# Mutating an antibody Fv against a YsxB-like protein

Target, YsxB-like protein (residues unprefixed): MIKICIETDGYKFIGYNIFGHANFAPKGKDIVCSAVSSIAQTAILGLNEILKKNIIFEQDISLGFLKVMINNPDKDSDLIIRTMALALERLEKIYPQNISVKYNKLN

Starting Fv (heavy chain H: and light chain L:, each numbered sequentially): VH: QVQLVQSGAEVKKPGASVKVSCKASGYIGDDTFIHWVRQAPGQGLEWMGYIVIYYDKAKYNEKFKGKATMTSDTSASTAYMELSSLRSDDTAVYYCARSDFETNLTMPYWGQGTTVTVSS VL: DIVMTQSPSTLSASVGDRVTITCKASQSIIKLLAWYQQKPGKAPKLLISDASKLESGVPSRFSGSGSGTEFTLTISSLQPDDFATYFCQQKFRTPTTFGQGTKLEIK

Structure prediction before any mutation:
């Protein structure tokens, strides 16, 4: 199962974390893993390349691990994260045994 | 109920190696992280890395690469840390601590610690 | 690596006192900070996560605050059980790092 946790401080999205493998199909043919990866990486491009946000990025491909933190979140970075979250939640509804999306609110 | 039970105290000579075990009880998922944390006598806490038990995959603090080797036995719900080429300044209490994907690097559950003493 | 600096290193206080321990990060960690208590010969105990979230079973006299680079742990009315060493920890990025500790002693 791919576990996705989207982090918020109650006002802005401050980052997201992804861990694990979908186990939907063999390596190289897993369309669920490919879809999640494409959506998450597209959000990184928006944050880093278009918005020029200062992001913290950690990855371990063998674990399916990705951590993205945003030092200076704003309305534009929220738009990107919200769009990514919607896409991932729709995938979760299609593949509920392979994807889990959750939110963590900092206080 | 989550518990971490570590192996007993060790006394070693310089140049030897030691392998510390940490047995986890309760649910072991594919996101069970076992951290190793060092505390030298009278000193603070120093993170050595973690292992994901299910995958037998470790992430090391670069400071401890080459000194520590972390492994796991998923069927035994046990993590191991081996220290090689022991020196007197490796004398410390070594803790294992547990987290999951949601808690990440926050460590709500700790083992009792294993004292490793290196003396000639 | 993110350096965590605690002050004071040692604090002498009496039962009933209000005490404050500070932790400073070498760069912004948003609110990604934890506080631990450690008694002699015992493992650390998690008190507070995410700067201000009190862990289950921790007395309400403990509170945490701060964001960015400066954080505080406050004990509103010191009890005998509170004499221990306290550590902050940043969980913003690896390697996760701890402050050097603050030893709280009976006066």
């Amino acid at each position: 199962m791919i576990k996705i946790c989207i982090e918020t401080d109650g006002y802005k999205f401050i980052g997201y974390n992804i861990f694990g493998h979908a186990n939907f199909a063999p390596k190289g043919k897993d369309i669920v893993c490919s879809a999640v990866s494409s959506i998450a990486q597209t959000a990184i491009l928006g944050l880093n390349e278009i918005l020029k946000k200062n992001i913290i990025f950690e990855q371990d491909i063998s674990l399916g691990f990705l951590k993205v933190m945003i030092n200076n979140p704003d309305k534009d970075s929220d738009l990107i994260i919200r769009t990514m979250a919607l896409a991932l939640e729709r995938l979760e509804k299609i593949y509920p045994q392979n994807i889990s999306v959750k939110y963590n609110k900092l206080n | 109920q989550v518990q971490l039970v570590q192996s007993g105290a060790e006394v070693k000579k310089p140049g030897a190696s030691v392998k510390v075990s940490c047995k986890a009880s309760g649910y072991i998922g594919d996101d069970t992280f076992i951290h190793w944390v060092r505390q030298a006598p009278g000193q603070g806490l120093e993170w050595m890395g973690y292992i994901v038990i299910y995958y037998d995959k470790a992430k090391y603090n670069e400071k401890f690469k080459g000194k520590a080797t972390m492994t796991s036995d998923t069927s035994a719900s046990t993590a191991y840390m081996e220290l090689s080429s022991l020196r007197s300044d490796d004398t410390a209490v070594y803790y294992c601590a547990r987290s999951d994907f949601e808690t990440n690097l926050t460590m709500p559950y700790w083992g009792q610690g294993t004292t490793v003493t290196v003396s000639s | 690596d993110i350096v965590m600096t605690q002050s004071p290193s040692t604090l002498s206080a009496s039962v009933g006192d209000r005490v404050t321990i500070t932790c400073k990060a070498s760069q912004s960690i948003i609110k990604l900070l934890a506080w631990y208590q450690q008694k002699p010969g015992k493992a650390p105990k998690l008190l507070i996560s995410d700067a201000s979230k009190l862990e289950s079973g921790v007395p309400s006299r403990f509170s945490g605050s701060g964001s960015g680079t400066e954080f505080t742990l406050t004990i509103s009315s010191l009890q005998p059980d509170d004499f221990a060493t306290y550590f902050c920890q940043q969980k913003f990025r690896t390697p996760t790092t701890f402050g050097q500790g603050t030893k709280l002693e009976i006066k």

Nothing here is measured in a laboratory: every structure and every effect is a computed prediction.

## H:p.Asp30Met + L:p.Phe92Trp

Is this variant predicted to be affinity-enhancing, affinity-reducing or neutral?

Strongly affinity-reducing, by prediction, so the starting design remains the template. Methionine gives up the H:Asp30 salt bridge to target Lys3 and only grazes Met1 and Phe19, while H:Asp31 stops packing against Lys3. L:Trp92 keeps the old contacts and adds Ile70 and Asn71. Lost charge pairing or extra bulk could be responsible.

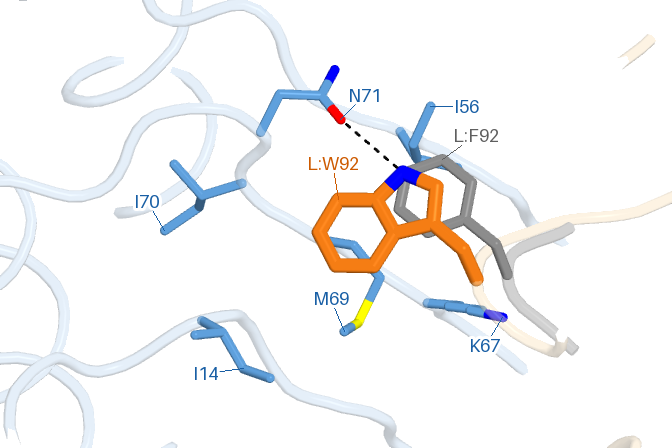
L:p.Phe92Trp, old side chain gray and new orange, with target residues including Ile56, Met69, Ile70 and Asn71 in blue. Throughout, dashed lines are the polar contacts of just the one model drawn; a bond that most other predictions lack is treated as absent in the text.

## H:p.Phe101Val + L:p.Ser52Arg

Is this variant worth pursuing for binding?

No, it is predicted to bind worse. H:Phe101 lies against Lys3, Ile4, Cys5, Asn17, Ile18 and Phe19 on the target's strands, whereas valine reaches only Lys3 and Phe19. That loss plausibly outweighs the closer contact of L:Arg52 with Asn107.

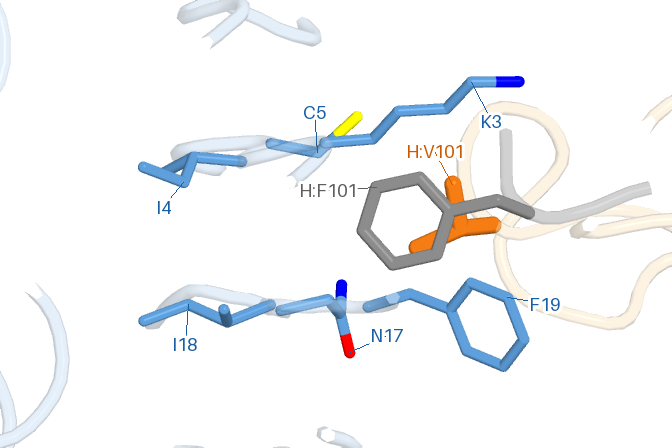
H:p.Phe101Val beside target Lys3, Cys5, Asn17 and Phe19.

## H:p.Phe101Tyr

Does this mutation improve predicted binding, or is it a liability?

It is a severe predicted liability. Tyrosine adds just a hydroxyl, which may be hard to accommodate against the strands, but no reliable bound structure emerges to check that idea.

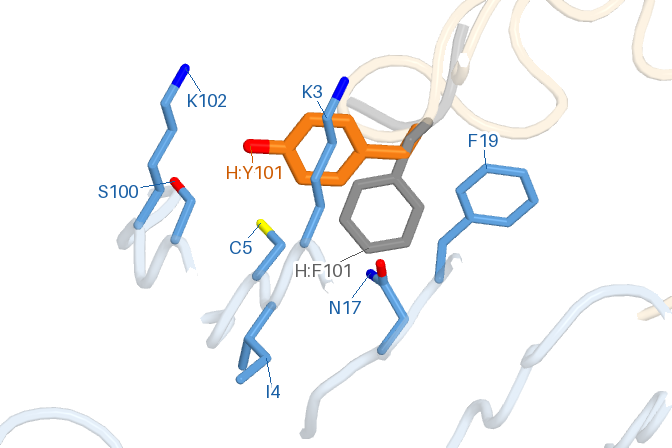
H:p.Phe101Tyr with target Cys5, Asn17, Phe19 and Lys102.

## H:p.Lys57Leu + L:p.Ser52Asn

Would you class this variant as raising, lowering or preserving predicted affinity?

It raises predicted affinity and becomes the template. H:Leu57 keeps lysine's contact with Leu63 and adds Ser62. Where serine only brushes Asn107, the longer amide of L:Asn52 hydrogen-bonds to its backbone, and neighboring L:Lys53 gains a bond to the Lys105 backbone. H:Tyr55 loses Phe19. Anchoring the target's tail may help, though neither mutation is tested alone.

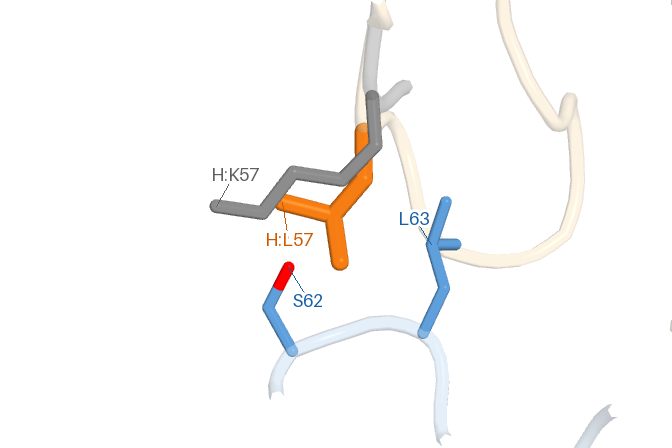
H:p.Lys57Leu next to target Ser62 and Leu63.

## H:p.Tyr50Phe + L:p.Asp50Ile

Is this pair worth taking further?

No, modelled binding is weaker. H:Phe50 moves closer to Leu63, and L:Ile50 touches Leu106 as aspartate does, but L:Lys53 loses its bond to Lys105. Aspartate may help organize this polar edge in a way a hydrocarbon cannot.

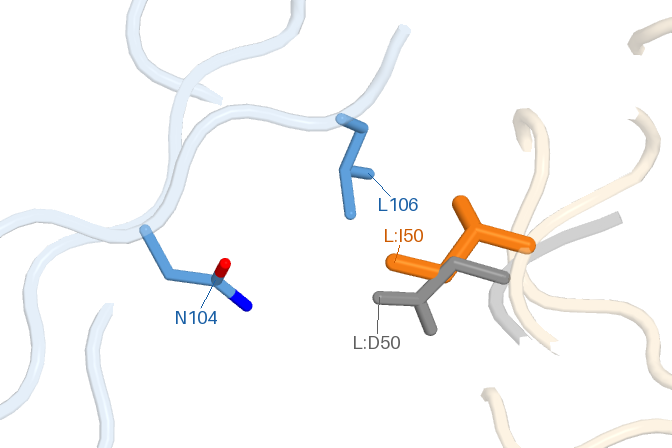
L:p.Asp50Ile near target Asn104 and Leu106.

## H:p.Phe101Val + L:p.Thr94Arg

Are these mutations an asset or a liability?

They are a major liability for predicted binding. L:Arg94 keeps the backbone bond to Glu58 and replaces threonine's side-chain hydrogen bond with a salt bridge. H:Val101, however, retains only Phe19, and H:Asp30 loses a bond to the Met1 backbone. The missing ring is again the likely cost.

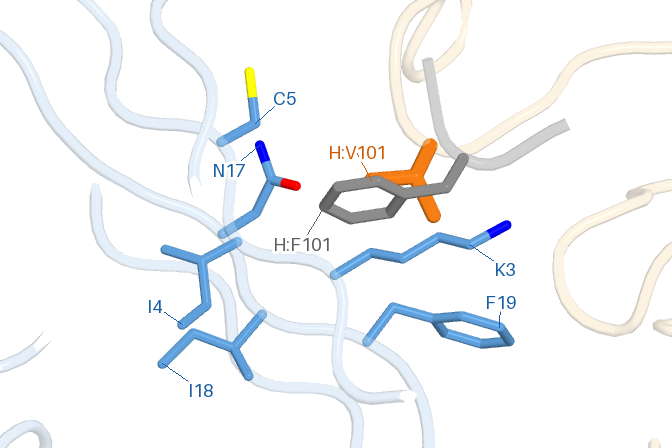
H:p.Phe101Val with target Lys3, Ile4, Ile18 and Phe19.

## H:p.Asp31Arg

Should this variant enhance affinity, reduce it or leave it alone?

It sharply reduces predicted affinity. H:Asp31 rests against Phe19 and forms a salt bridge with Lys3, so arginine probably turns attraction into repulsion. The new complex is too uncertain to assign contacts.

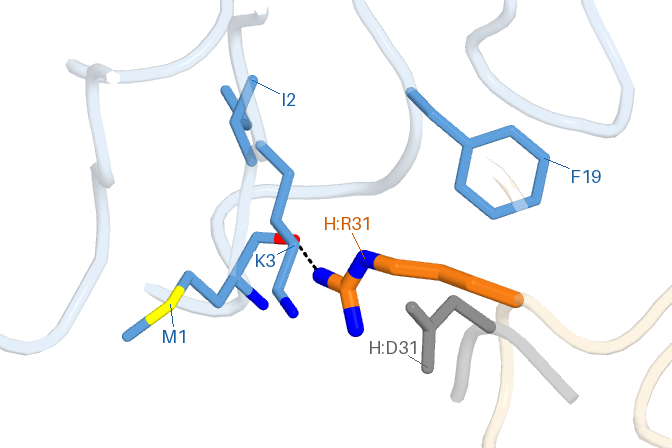
H:p.Asp31Arg beside target Met1, Lys3 and Phe19.

## H:p.Asp31Gln + L:p.Thr94Ser

Does this variant merit pursuit for binding?

No, it is expected to bind worse. Uncharged H:Gln31 preserves the packing and bonds to the Met1 backbone, but both H:30 and H:31 lose their salt bridges to Lys3, which pairs with H:Glu102 instead. L:Ser94 holds Glu58 only through the backbone. Either polar loss could matter.

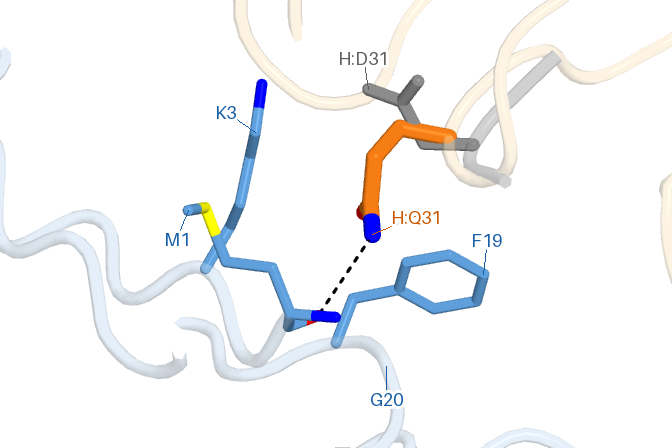
H:p.Asp31Gln among target Met1, Lys3, Phe19 and Gly20.

## L:p.Lys31Leu + L:p.Phe92Tyr

Does this pair help binding or hinder it?

It hinders predicted binding. Leucine still meets Leu106 but lacks the packing and hydrogen bond that L:Lys31 makes with Asn107, and L:Asn52 lets go of Asn107 too. L:Tyr92 reproduces phenylalanine's contacts, making the loosened tail the more visible explanation.

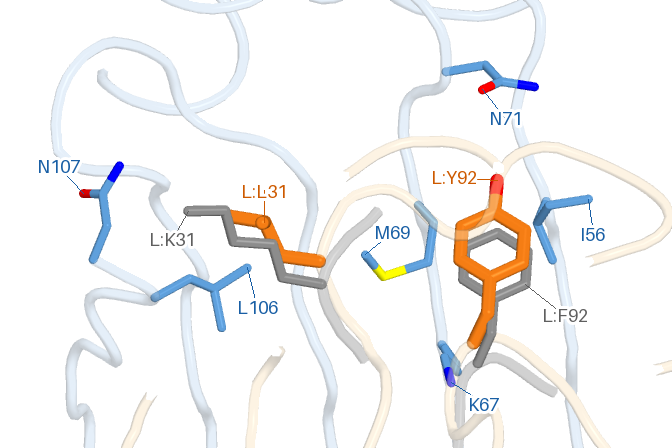
L:p.Lys31Leu + L:p.Phe92Tyr with target Ile56, Met69, Leu106 and Asn107.

## H:p.Leu57Arg + L:p.Ile30Leu

Is the expected effect on affinity favorable, unfavorable or neutral?

Neutral in the prediction, so the template stands. H:Arg57 keeps Leu63, forms a salt bridge with Asp60 and hydrogen-bonds to Ser62. L:Leu30 touches Ile14 as isoleucine does. Lost packing of H:Asp31 on Lys3 and H:Val52 on Phe19 may offset the gains.

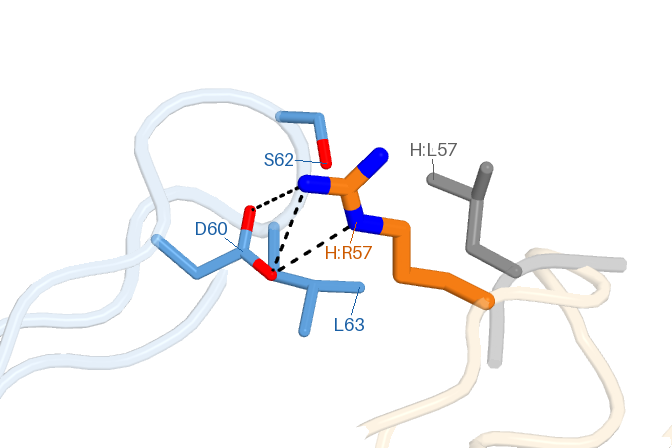
H:p.Leu57Arg beside target Asp60, Ser62 and Leu63.

## H:p.Phe101Glu

Is this mutation worth keeping for binding?

No, predicted binding is far worse, and the complex cannot be placed with confidence. Glutamate replaces a broad hydrophobic ring with a charge that is presumably costly to bury, even with Lys3 nearby.

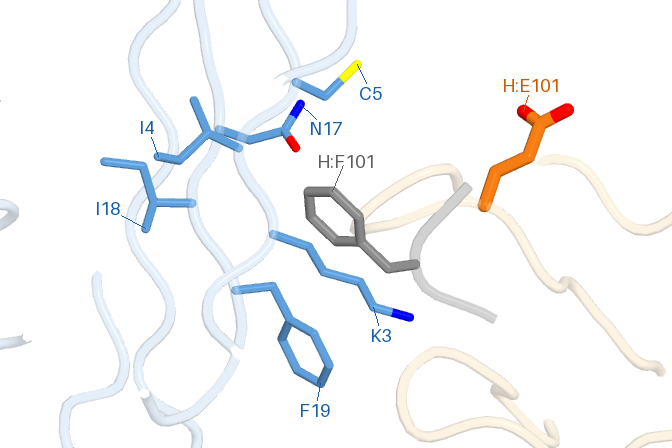
H:p.Phe101Glu near target Lys3, Cys5, Ile18 and Phe19.

## H:p.Asp56Asn + H:p.Leu57Lys

Does this variant improve binding, or is it a liability?

Neither; it is predicted to be neutral and is not carried forward. H:56 makes no lasting target contact as either residue. Restoring H:Lys57 keeps Leu63 but drops Ser62, and H:Asp30 loses its links to Met1 and Lys3. This tolerance hints that L:Asn52 contributes more than H:Leu57 to the earlier gain.

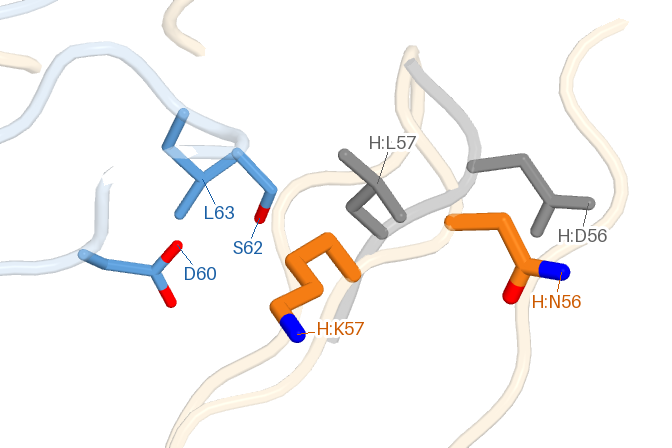
H:p.Asp56Asn + H:p.Leu57Lys with target Asp60, Ser62 and Leu63.

## L:p.Arg93Gln

Does predicted affinity rise, fall or hold steady?

Predicted affinity holds about steady, and the template is unchanged. L:Arg93 leans on Ile56, whereas glutamine only skims Ile56, Glu58 and Lys67. Neither arginine's charge nor its packing seems essential.

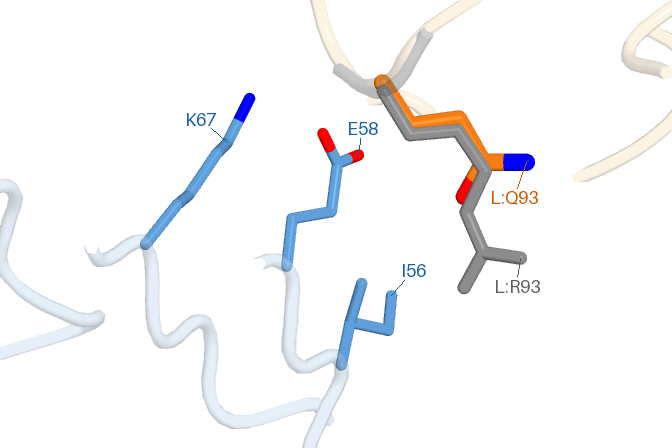
L:p.Arg93Gln alongside target Ile56, Glu58 and Lys67.

## L:p.Lys91Asp + L:p.Phe92Trp

Is this variant worth pursuing?

No, it is predicted to bind far worse. Both original residues make backbone hydrogen bonds to Lys67, and a charge reversal beside a larger ring may disturb that arrangement. No dependable structure shows how, but both variants containing L:Trp92 fare very poorly, which casts suspicion on its bulk.

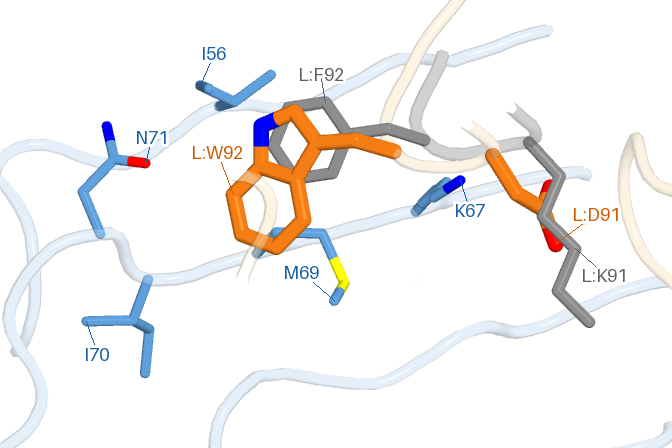
L:p.Lys91Asp + L:p.Phe92Trp near target Ile56, Lys67 and Met69.

## H:p.Phe33Leu

Is this mutation a benefit or a liability for binding?

It is a predicted liability. Both side chains touch Phe19, so the contacts alone do not explain the drop. An aromatic ring may simply fit against another ring better than branched leucine does.

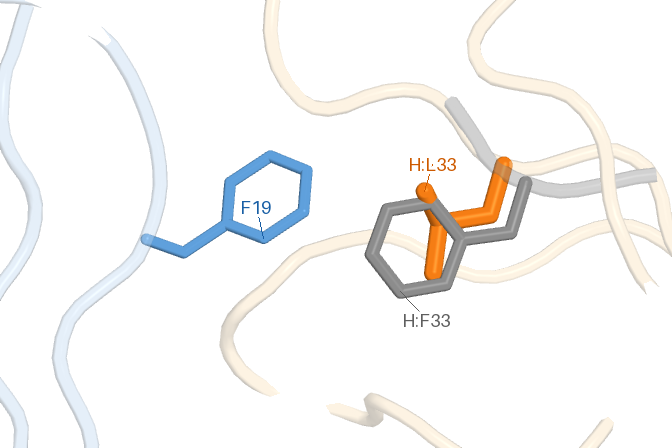
H:p.Phe33Leu next to target Phe19.

## H:p.Asp30Glu + L:p.Asp50Arg

Would you call this variant affinity-enhancing, affinity-reducing or neutral?

Affinity-reducing, as computed. H:Glu30 keeps the Met1 bond but, despite its charge, loses the Lys3 salt bridge. L:Arg50 gains a bridge to Glu7, while L:Lys31, L:Leu32 and L:Lys53 lose contacts with Asn107, Leu106 and Lys105, respectively. The long arginine may unsettle its neighbors' hold on the tail.

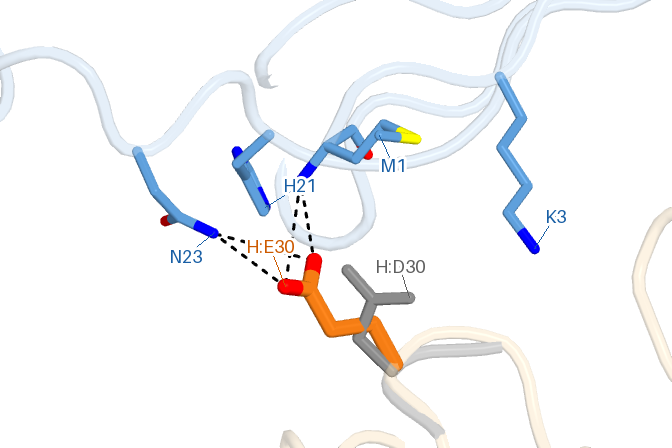
H:p.Asp30Glu with target Met1, Lys3, His21 and Asn23.

## H:p.Leu57Arg + H:p.Glu102Asp

Is this pair worth following up for binding?

Yes, it is predicted to bind better and becomes the template. Arginine preserves leucine's contact with Leu63, while its charged tip pairs with Asp60 and it hydrogen-bonds to Ser62. The shorter H:Asp102 keeps glutamate's salt bridge to target Lys102. H:Asp30 releases Met1 and Lys3, and H:Val52 leaves Phe19. Because H:Arg57 is neutral when paired with L:Leu30, the gain cannot be assigned to arginine alone.

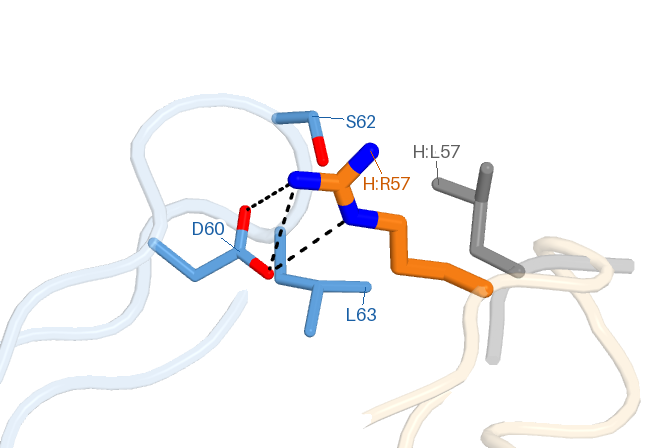
H:p.Leu57Arg among target Asp60, Ser62 and Leu63.

## L:p.Leu32Phe

Does this mutation improve binding, or is it a liability?

It improves predicted binding and joins the template. Leucine touches only Leu106, whereas phenylalanine also reaches Glu7, Ile14 and Met69. The larger ring appears to fill a mostly hydrophobic space across several strands, outweighing the lost backbone bond between L:Lys91 and Lys67. As the sole mutation, it earns the credit.

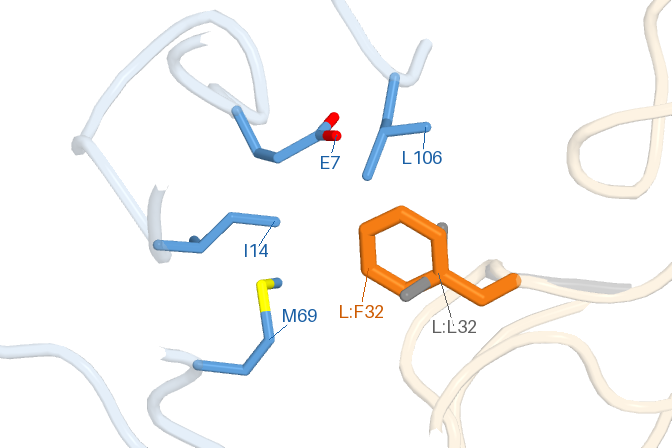
L:p.Leu32Phe with target Glu7, Ile14, Met69 and Leu106.

## H:p.Lys57Arg + H:p.Glu102Asp + L:p.Leu32Phe + L:p.Ser52Asn

These mutations give the best design overall, with a confidently modelled interface and far better predicted binding than the start.

Its sequence: VH: QVQLVQSGAEVKKPGASVKVSCKASGYIGDDTFIHWVRQAPGQGLEWMGYIVIYYDRAKYNEKFKGKATMTSDTSASTAYMELSSLRSDDTAVYYCARSDFDTNLTMPYWGQGTTVTVSS VL: DIVMTQSPSTLSASVGDRVTITCKASQSIIKFLAWYQQKPGKAPKLLISDANKLESGVPSRFSGSGSGTEFTLTISSLQPDDFATYFCQQKFRTPTTFGQGTKLEIK

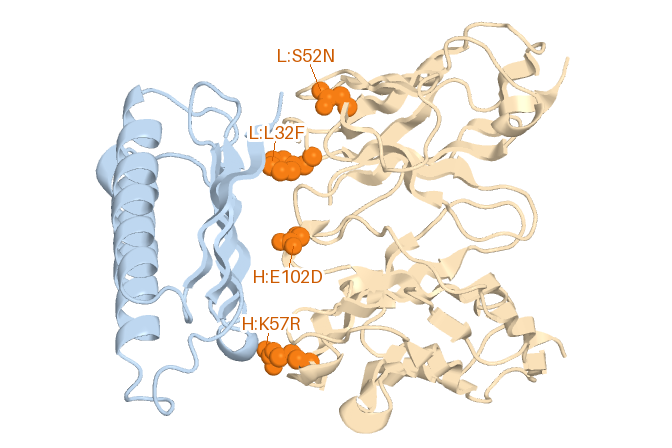
The whole final complex, target pale blue and binder pale orange, with side chains that differ from the start as orange spheres.

What does this target want from a binder?

The predictions favor aromatic rings against its strands: H:Phe101 across the patch from Lys3 to Phe19, H:Phe33 on Phe19, and L:Phe32 among Ile14, Met69 and Leu106. L:Phe92 on Ile56 and Met69 also looks worth keeping, though it is only ever changed alongside another mutation.

Around the rings they favor complementary polar groups: H:Asp31 facing Lys3, an acid at H:102 facing Lys102, and L:Thr94 bonding to Glu58, with L:Lys31, L:Asp50, L:Asn52 and L:Lys53 holding the tail from Asn104 to Asn107. H:57 accepts several side chains that reach Leu63, with arginine also engaging Asp60, and L:93 tolerates glutamine.

They disfavor valine, tyrosine or glutamate at H:101, leucine at H:33 and arginine at H:31. Paired mutations also warn, less firmly, against tryptophan at L:92 and against trading the tail's hydrogen bonds for hydrophobic side chains or a new salt bridge.